# Editing a nanobody against a DUF3617 protein

The target is a DUF3617 domain-containing protein from Pseudomonadota.

Target sequence: MPRFIPITLALFATSFSAFAQNPIDTQPGMWEYRTETKMTGMPMAIPPQIFQRCITPQDVAQNKQLINGGQANNPCTISNFKAGSGKLSFDFACKNPQGMMKGSTSGNASPTSLDLETRVQMVPPQQGMSDMTQKMKAKRIGDC

Starting nanobody, numbered sequentially along the chain: EVQLVESGGGLVQAGGSLRLSCVASGIFNENNLVAWYRQPPGNERDWVATILRDETKYADSVKGRFTVSRDNAKNTLYLQMNSLEPEDTATYYCWDVNMLIWGQGTLVTVSS

This is the structural model for those sequences.
Amino acid sequence: MPRFIPITLALFATSFSAFAQNPIDTQPGMWEYRTETKMTGMPMAIPPQIFQRCITPQDVAQNKQLINGGQANNPCTISNFKAGSGKLSFDFACKNPQGMMKGSTSGNASPTSLDLETRVQMVPPQQGMSDMTQKMKAKRIGDC
Amino acid sequence: EVQLVESGGGLVQAGGSLRLSCVASGIFNENNLVAWYRQPPGNERDWVATILRDETKYADSVKGRFTVSRDNAKNTLYLQMNSLEPEDTATYYCWDVNMLIWGQGTLVTVSS
């Protein structure tokens, strides 16, 4: 008696929402930031700012380490996030009642280092403050 | 979180004075560059003044009339505005360049 059982291969299209492009694997801990800011129309030279911040696992989960050394008192949203092979880029928008700042960030990252460049625009454009660039270098220096 | 909050605005007659305050609700780093901007009704924001540590700069339109100062004990920056003119009517904002944040603004109205 030949028994042919048809094997229906049901391809369940599982939504692999977990295939994000190479998320950043930042190691929490004490980080030292060095920022250099240039702004068209600013009458003063802006010296480099050096500061330390404890970056928590929660900060990393929210990508806070990537924007302004983890400052987040204004809501900022990240979009167009791309990461891979130690490189990253993203866009952001930070809103408040007075207007919006938007920009883009790109550069290099490792679990213990950031080397990023950000371009910022005021929306609407502001006289004497239309273009800003910030270079941010950060490194993990220990535990908190 | 860090916020910047401006206050001290109001209605004043031409020739009068007001003092605006900018209070940081978080760490107020004296090594950050802070600027005052103003937005006249229906116009773009204009730069007014900048402070970094003890170094200050002013727009030509306010030089000699406006003074920026800092009180580190109160985590506060001030803008002293003297000899006010109707053209000084605006919403005034403080801005921390390194933190990329604006305050909510305070309205100054100078009547003739």

All structures and effects on binding here are computer predictions, not measurements.

## Step 1: leucine 100 to phenylalanine

What does an aromatic ring do at this CDR3 position? The design scores level with the parent sequence, so leucine stays. Leu100 rests against the target's Met101, Val120 and Met132. Phenylalanine keeps those hydrophobic partners and also reaches the target's Asn68 and Gln134, but touching more brings no predicted benefit.

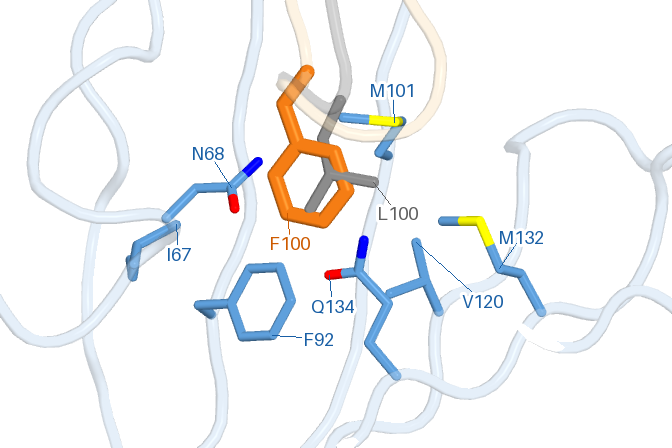
Leucine 100 (gray) to phenylalanine (orange), with target residues including Met101, Val120 and Met132 in blue. These views use one predicted model apiece and draw its polar contacts as dashes; the text follows the consensus of the predictions, so the two can differ.

## Step 2: methionine 99 to arginine

How does a positive charge fare next door in CDR3? It scores about the same and is dropped. Met99 lies against the target's Gln71 and hydrogen bonds through its backbone to target Asn68. Arginine only grazes both, suggesting that these contacts contribute little.

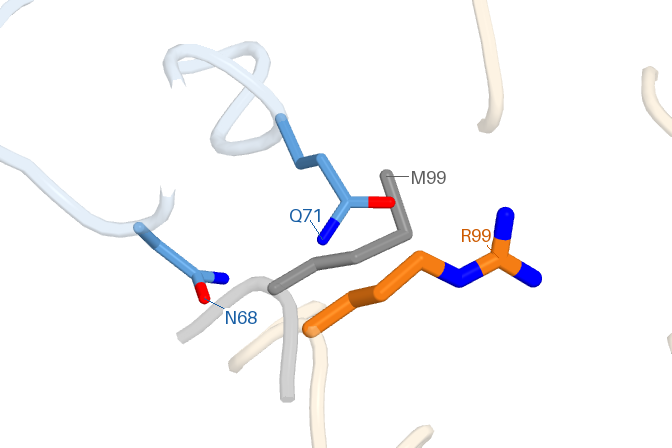
Methionine 99 to arginine, beside target Asn68 and Gln71.

## Step 3: leucine 52 to asparagine

What happens when this CDR2 side chain turns polar? The score holds steady, and leucine remains. Leu52 leans on the target's Pro47, whereas asparagine merely brushes that loop. The binder's Asn98 gains a hydrogen bond to the backbone of the same proline, possibly offsetting the loss.

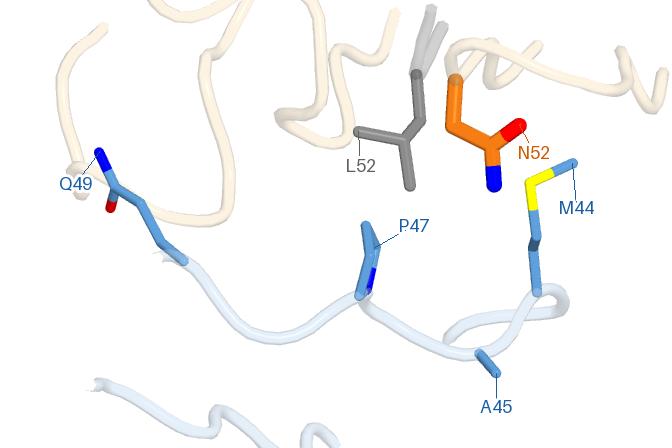
Leucine 52 to asparagine, near target Met44, Ala45 and Pro47.

## Step 4: asparagine 31 to aspartate

Does a negative charge in CDR1 matter? This variant ties with the parent sequence and is set aside. Both residues hydrogen bond to the target's Gln49 through their own backbone, an interaction that needs no particular side chain.

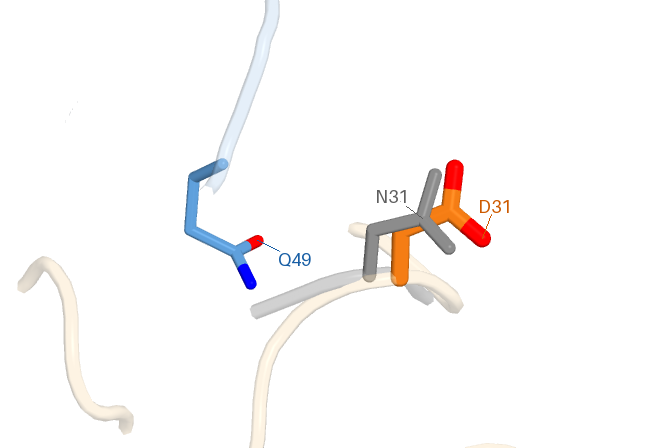
Asparagine 31 to aspartate, beside target Gln49.

## Step 5: asparagine 31 to serine

And a smaller residue in the same place? Serine scores neither above nor below the parent sequence, which keeps Asn31. The bond to target Gln49 disappears, leaving only a faint touch on target Pro47. Position 31 appears to carry little of the interface.

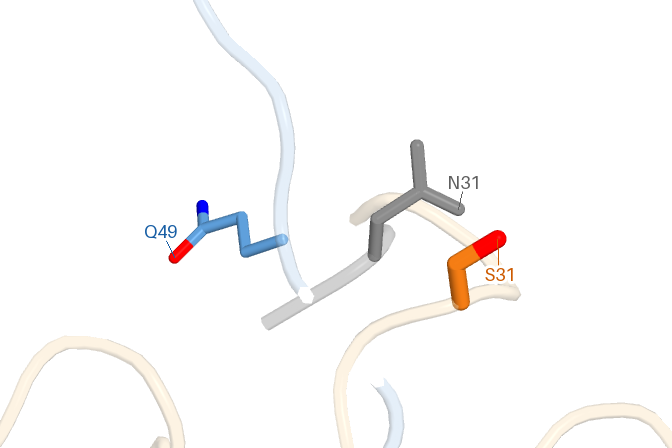
Asparagine 31 to serine, with target Gln49.

## Step 6: asparagine 98 to tyrosine

What comes of a large aromatic at this CDR3 site? It scores above the parent sequence and is carried forward. Asn98 touches only the target's Gln49. As the nanobody repositions, tyrosine keeps that contact, meets target Ile46 and hydrogen bonds to the backbone of target Pro47, while its own backbone bonds to target Asn68. A broad ring tipped with a hydroxyl plausibly suits a loop offering both greasy side chains and exposed backbone.

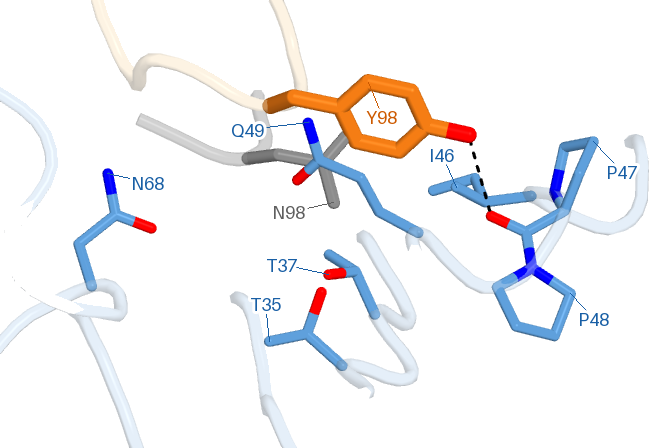
Asparagine 98 to tyrosine, among target Ile46, Pro47, Gln49 and Asn68.

## Step 7: threonine 50 to serine

Does one methyl group in CDR2 make a difference? The two versions score alike, and threonine is retained. Thr50 sits against the target's Met44, which the smaller serine hardly reaches. That contact alone seems to be worth little.

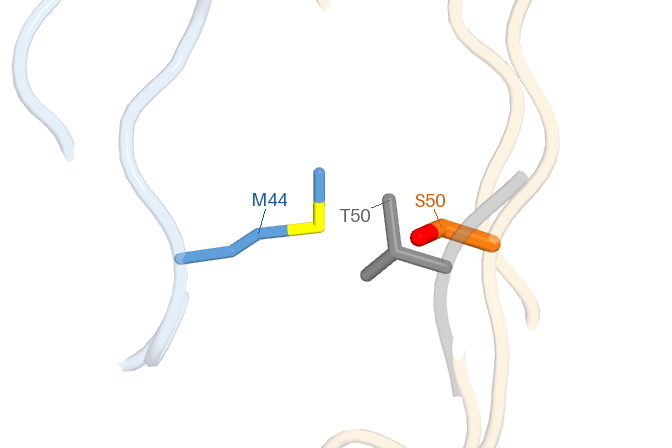
Threonine 50 to serine, next to target Met44.

## Step 8: isoleucine 101 to asparagine

How does an amide do at the end of CDR3? The score is essentially unchanged, so isoleucine stays. Ile101 only skims the target's Asn73 and Asn96. Asparagine hydrogen bonds to target Asn74 and settles against Asn96, but the binder moves and its Leu100 loses target Met132. The gains and losses may cancel.

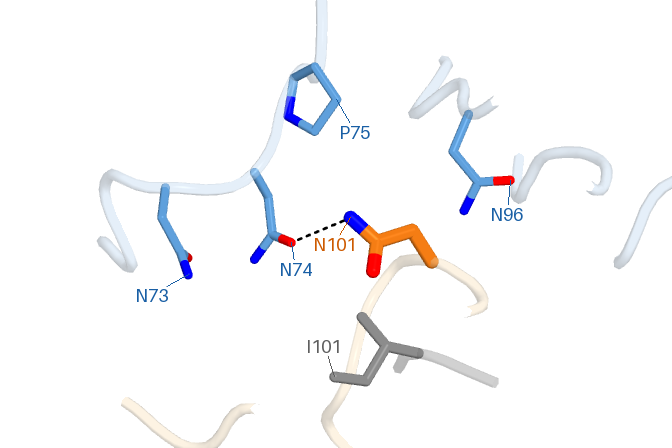
Isoleucine 101 to asparagine, near target Asn73, Asn74 and Asn96.

## Step 9: valine 97 to tryptophan

What does the largest side chain do in the middle of CDR3? Tryptophan scores below the parent sequence and is discarded. Val97 makes light contact with the target's Met39, Met42 and Ile46. The variant cannot be placed reliably on the target, so its contacts are unknown, though the ring may simply be too bulky.

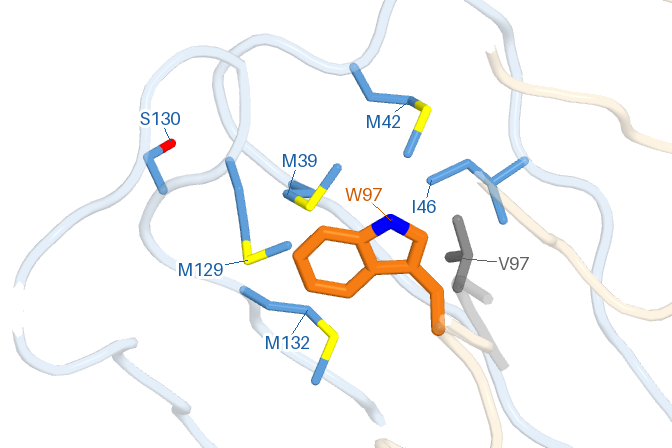
Valine 97 to tryptophan, with target Met39, Met42 and Ile46.

## Step 10: leucine 100 to methionine

How does an unbranched chain compare at this CDR3 position? Methionine scores above leucine and joins the parent sequence. Both touch the target's Asn68, Met101 and Met132, so the contacts do not explain the gain. A flexible chain might fit between those methionines more comfortably than branched leucine or rigid phenylalanine.

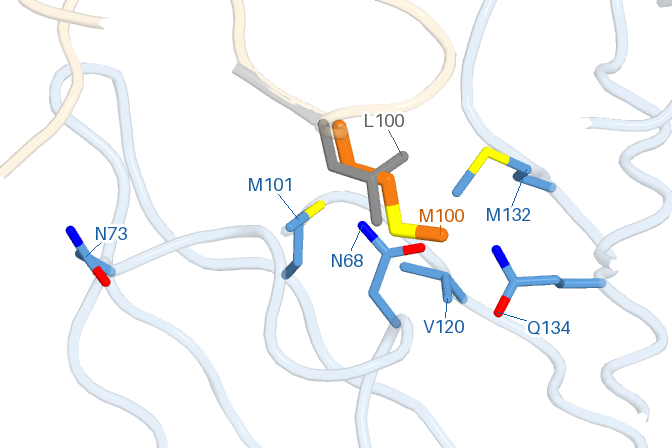
Leucine 100 to methionine, among target Asn68, Met101 and Met132.

## Step 11: tyrosine 98 to serine

What if this CDR3 residue offers a hydroxyl without a ring? The result scores below the parent sequence, and tyrosine stays. Serine still touches the target's Gln49 but gives up target Ile46 and the hydrogen bonds to target Pro47 and Asn68. The nanobody shifts and gains CDR1 contacts, which apparently cannot replace the tyrosine's reach.

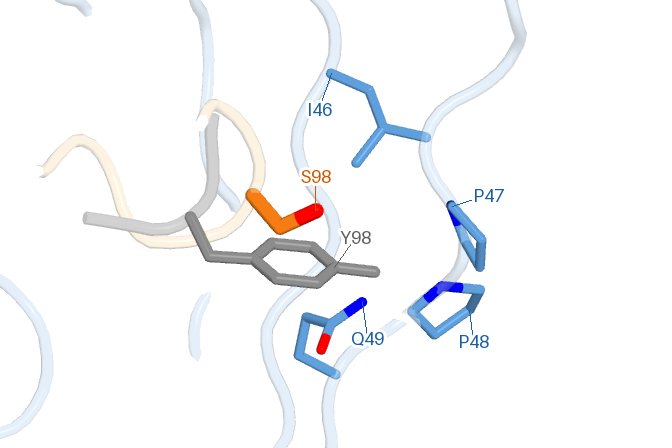
Tyrosine 98 to serine, beside target Ile46, Pro47 and Gln49.

## Step 12: tryptophan 95 to tyrosine

How does a smaller aromatic fare at the base of CDR3? It scores above the parent sequence and is adopted. Trp95 touches the target's Met39, Met122 and Met129, while tyrosine keeps only Met39. Elsewhere, binder Leu33 meets target Ile46, binder Thr50 meets target Met42, and binder Arg45 hydrogen bonds to target Gln98. Less bulk here may let the surrounding surfaces close up.

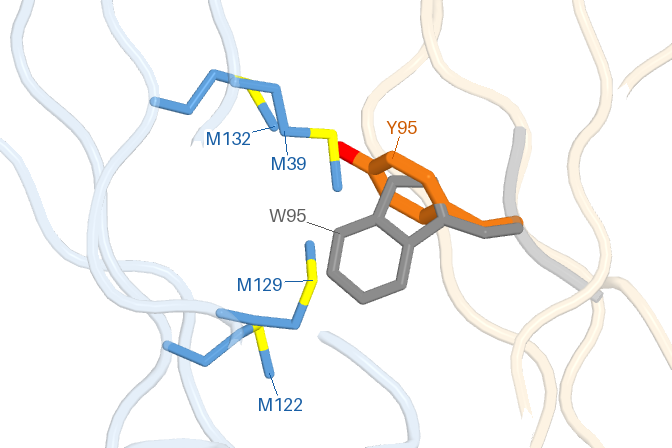
Tryptophan 95 to tyrosine, with target Met39, Met122 and Met129.

## Step 13: tyrosine 98 to asparagine

What does the original CDR3 residue do in this altered setting? Asparagine scores far below tyrosine and is rejected. It keeps the target's Gln49 and forms a backbone hydrogen bond to target Gln134, but loses target Pro47 and Asn68. With the binder displaced, its framework Tyr37 also loses a hydrogen bond to the backbone of target Gly41. Tyr98 seems to help position the whole nanobody.

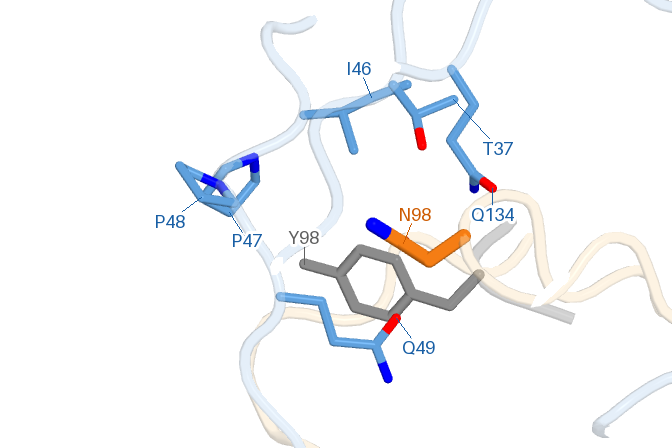
Tyrosine 98 to asparagine, near target Pro47, Gln49 and Gln134.

## Step 14: leucine 33 to phenylalanine

What is the effect of a ring in CDR1? The design scores above the parent sequence, and Phe33 is kept. Leucine touches the target's Ile46, while phenylalanine covers both Ile46 and Pro47. Aromatic faces sit well against proline rings, which may explain the gain. The binder's N-terminus also engages, with Glu1 against target Asn74 and Val2 bonding backbone to backbone with target Ala72.

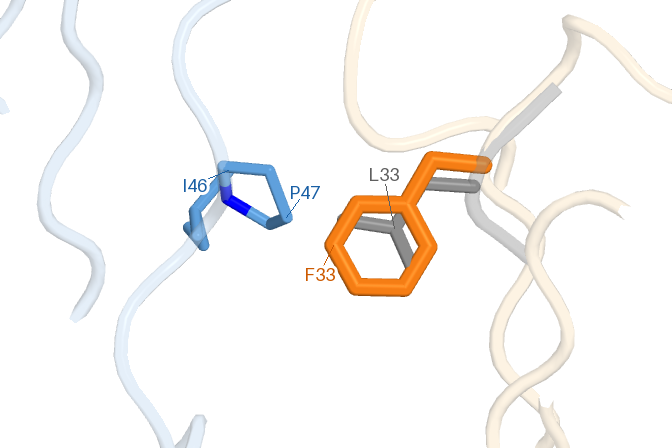
Leucine 33 to phenylalanine, against target Ile46 and Pro47.

## Step 15: tyrosine 98 to threonine

How does a short, branched side chain perform at this CDR3 site? Its score falls far below that of the parent sequence, so Tyr98 remains. Threonine loses the target's Ile46 and Pro47 and scarcely reaches target Gln49 and Asn68. The nanobody moves, and those N-terminal contacts go too. Like serine, threonine is probably too short to span the gap.

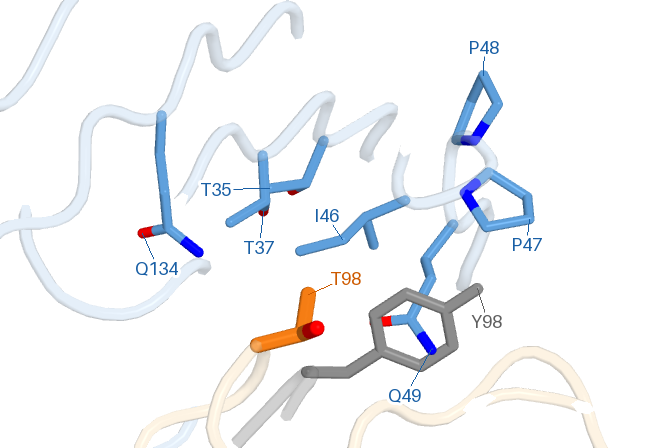
Tyrosine 98 to threonine, with target Ile46, Pro47 and Gln49.

## Step 16: threonine 50 to lysine

What about a long, charged residue at this CDR2 position? Lysine scores far below the parent sequence and is not kept. Thr50 now nestles against the target's Met42 and Met44. Lysine retains only Met44, and the binder's N-terminal contacts are lost. Since serine was tolerated earlier, the likely trouble is extra length or a charge pressed against a hydrophobic loop.

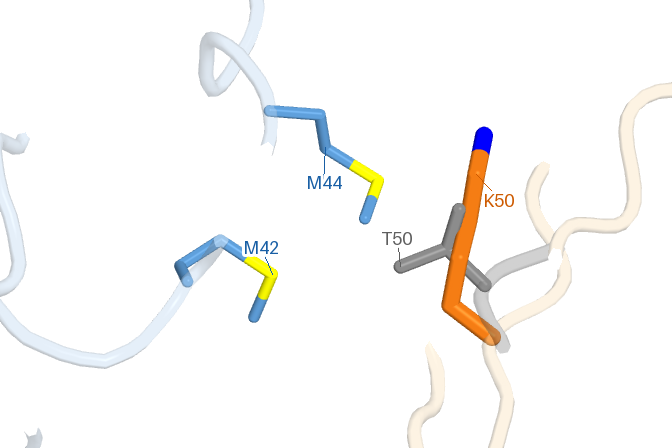
Threonine 50 to lysine, beside target Met42 and Met44.

## Step 17: tyrosine 98 to glycine

What happens with no side chain at this CDR3 position? Glycine scores far below tyrosine, leaving the parent sequence unchanged. In a rearranged complex, its backbone hydrogen bonds to the target's Gln49, Asn68 and Gln134, but its hold on target Ile46 and Pro47 is gone. Backbone bonds appear to be no substitute for the ring.

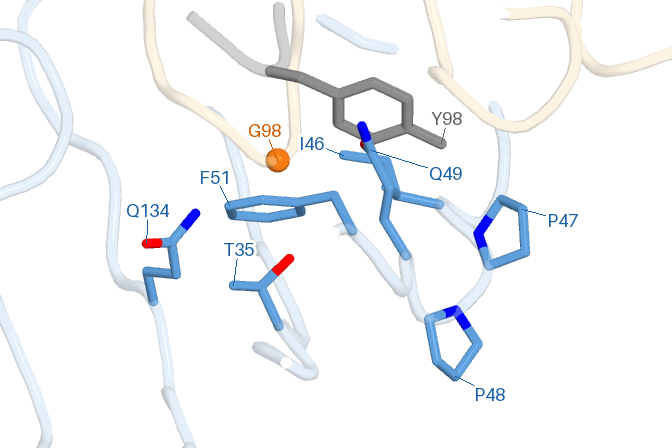
Tyrosine 98 to glycine, near target Ile46, Pro47, Gln49 and Gln134.

## What this target wants from a binder

The best design carries four edits: leucine 33 to phenylalanine, tryptophan 95 to tyrosine, asparagine 98 to tyrosine and leucine 100 to methionine. It scores far above the starting nanobody, and its interface is predicted with confidence.

Final sequence: EVQLVESGGGLVQAGGSLRLSCVASGIFNENNFVAWYRQPPGNERDWVATILRDETKYADSVKGRFTVSRDNAKNTLYLQMNSLEPEDTATYYCYDVYMMIWGQGTLVTVSS

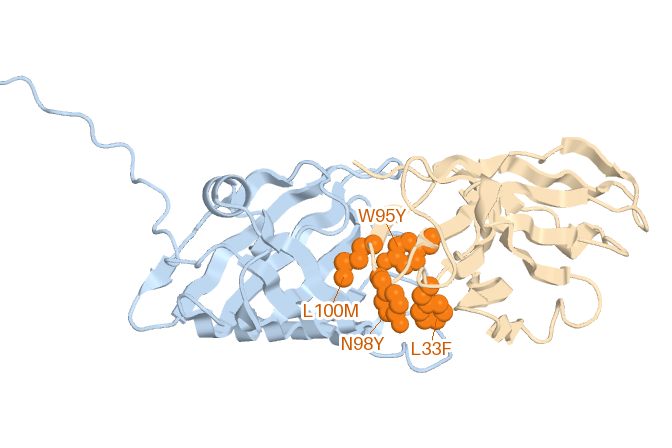
The final complex, with the target in pale blue, the binder in pale orange and the changed side chains as orange spheres.

The predictions favor aromatic rings against the target's Ile46 and Pro47, supplied by the binder's Phe33 and especially Tyr98, which also hydrogen bonds to that loop's backbone. Among the target's methionines, fit appears to matter more than size. Tyrosine is preferred to tryptophan at binder position 95, facing target Met39, and flexible methionine is preferred at position 100, against target Met101 and Met132. Binder position 50 is best left small and uncharged beside target Met42 and Met44.

The framework also contributes to the modelled interface, although it was never edited. Its Tyr37, Arg45 and Trp102 all touch target Met129, its Arg45 hydrogen bonds to target Gln98, Gln126 and Gln127, and its Trp47 covers target Pro43 and Met44.

The polar or charged swaps tried at binder positions 31, 52, 99 and 101 make little difference to predicted binding. The choices to avoid, on these predictions, are a small residue at 98, tryptophan at 97 and lysine at 50.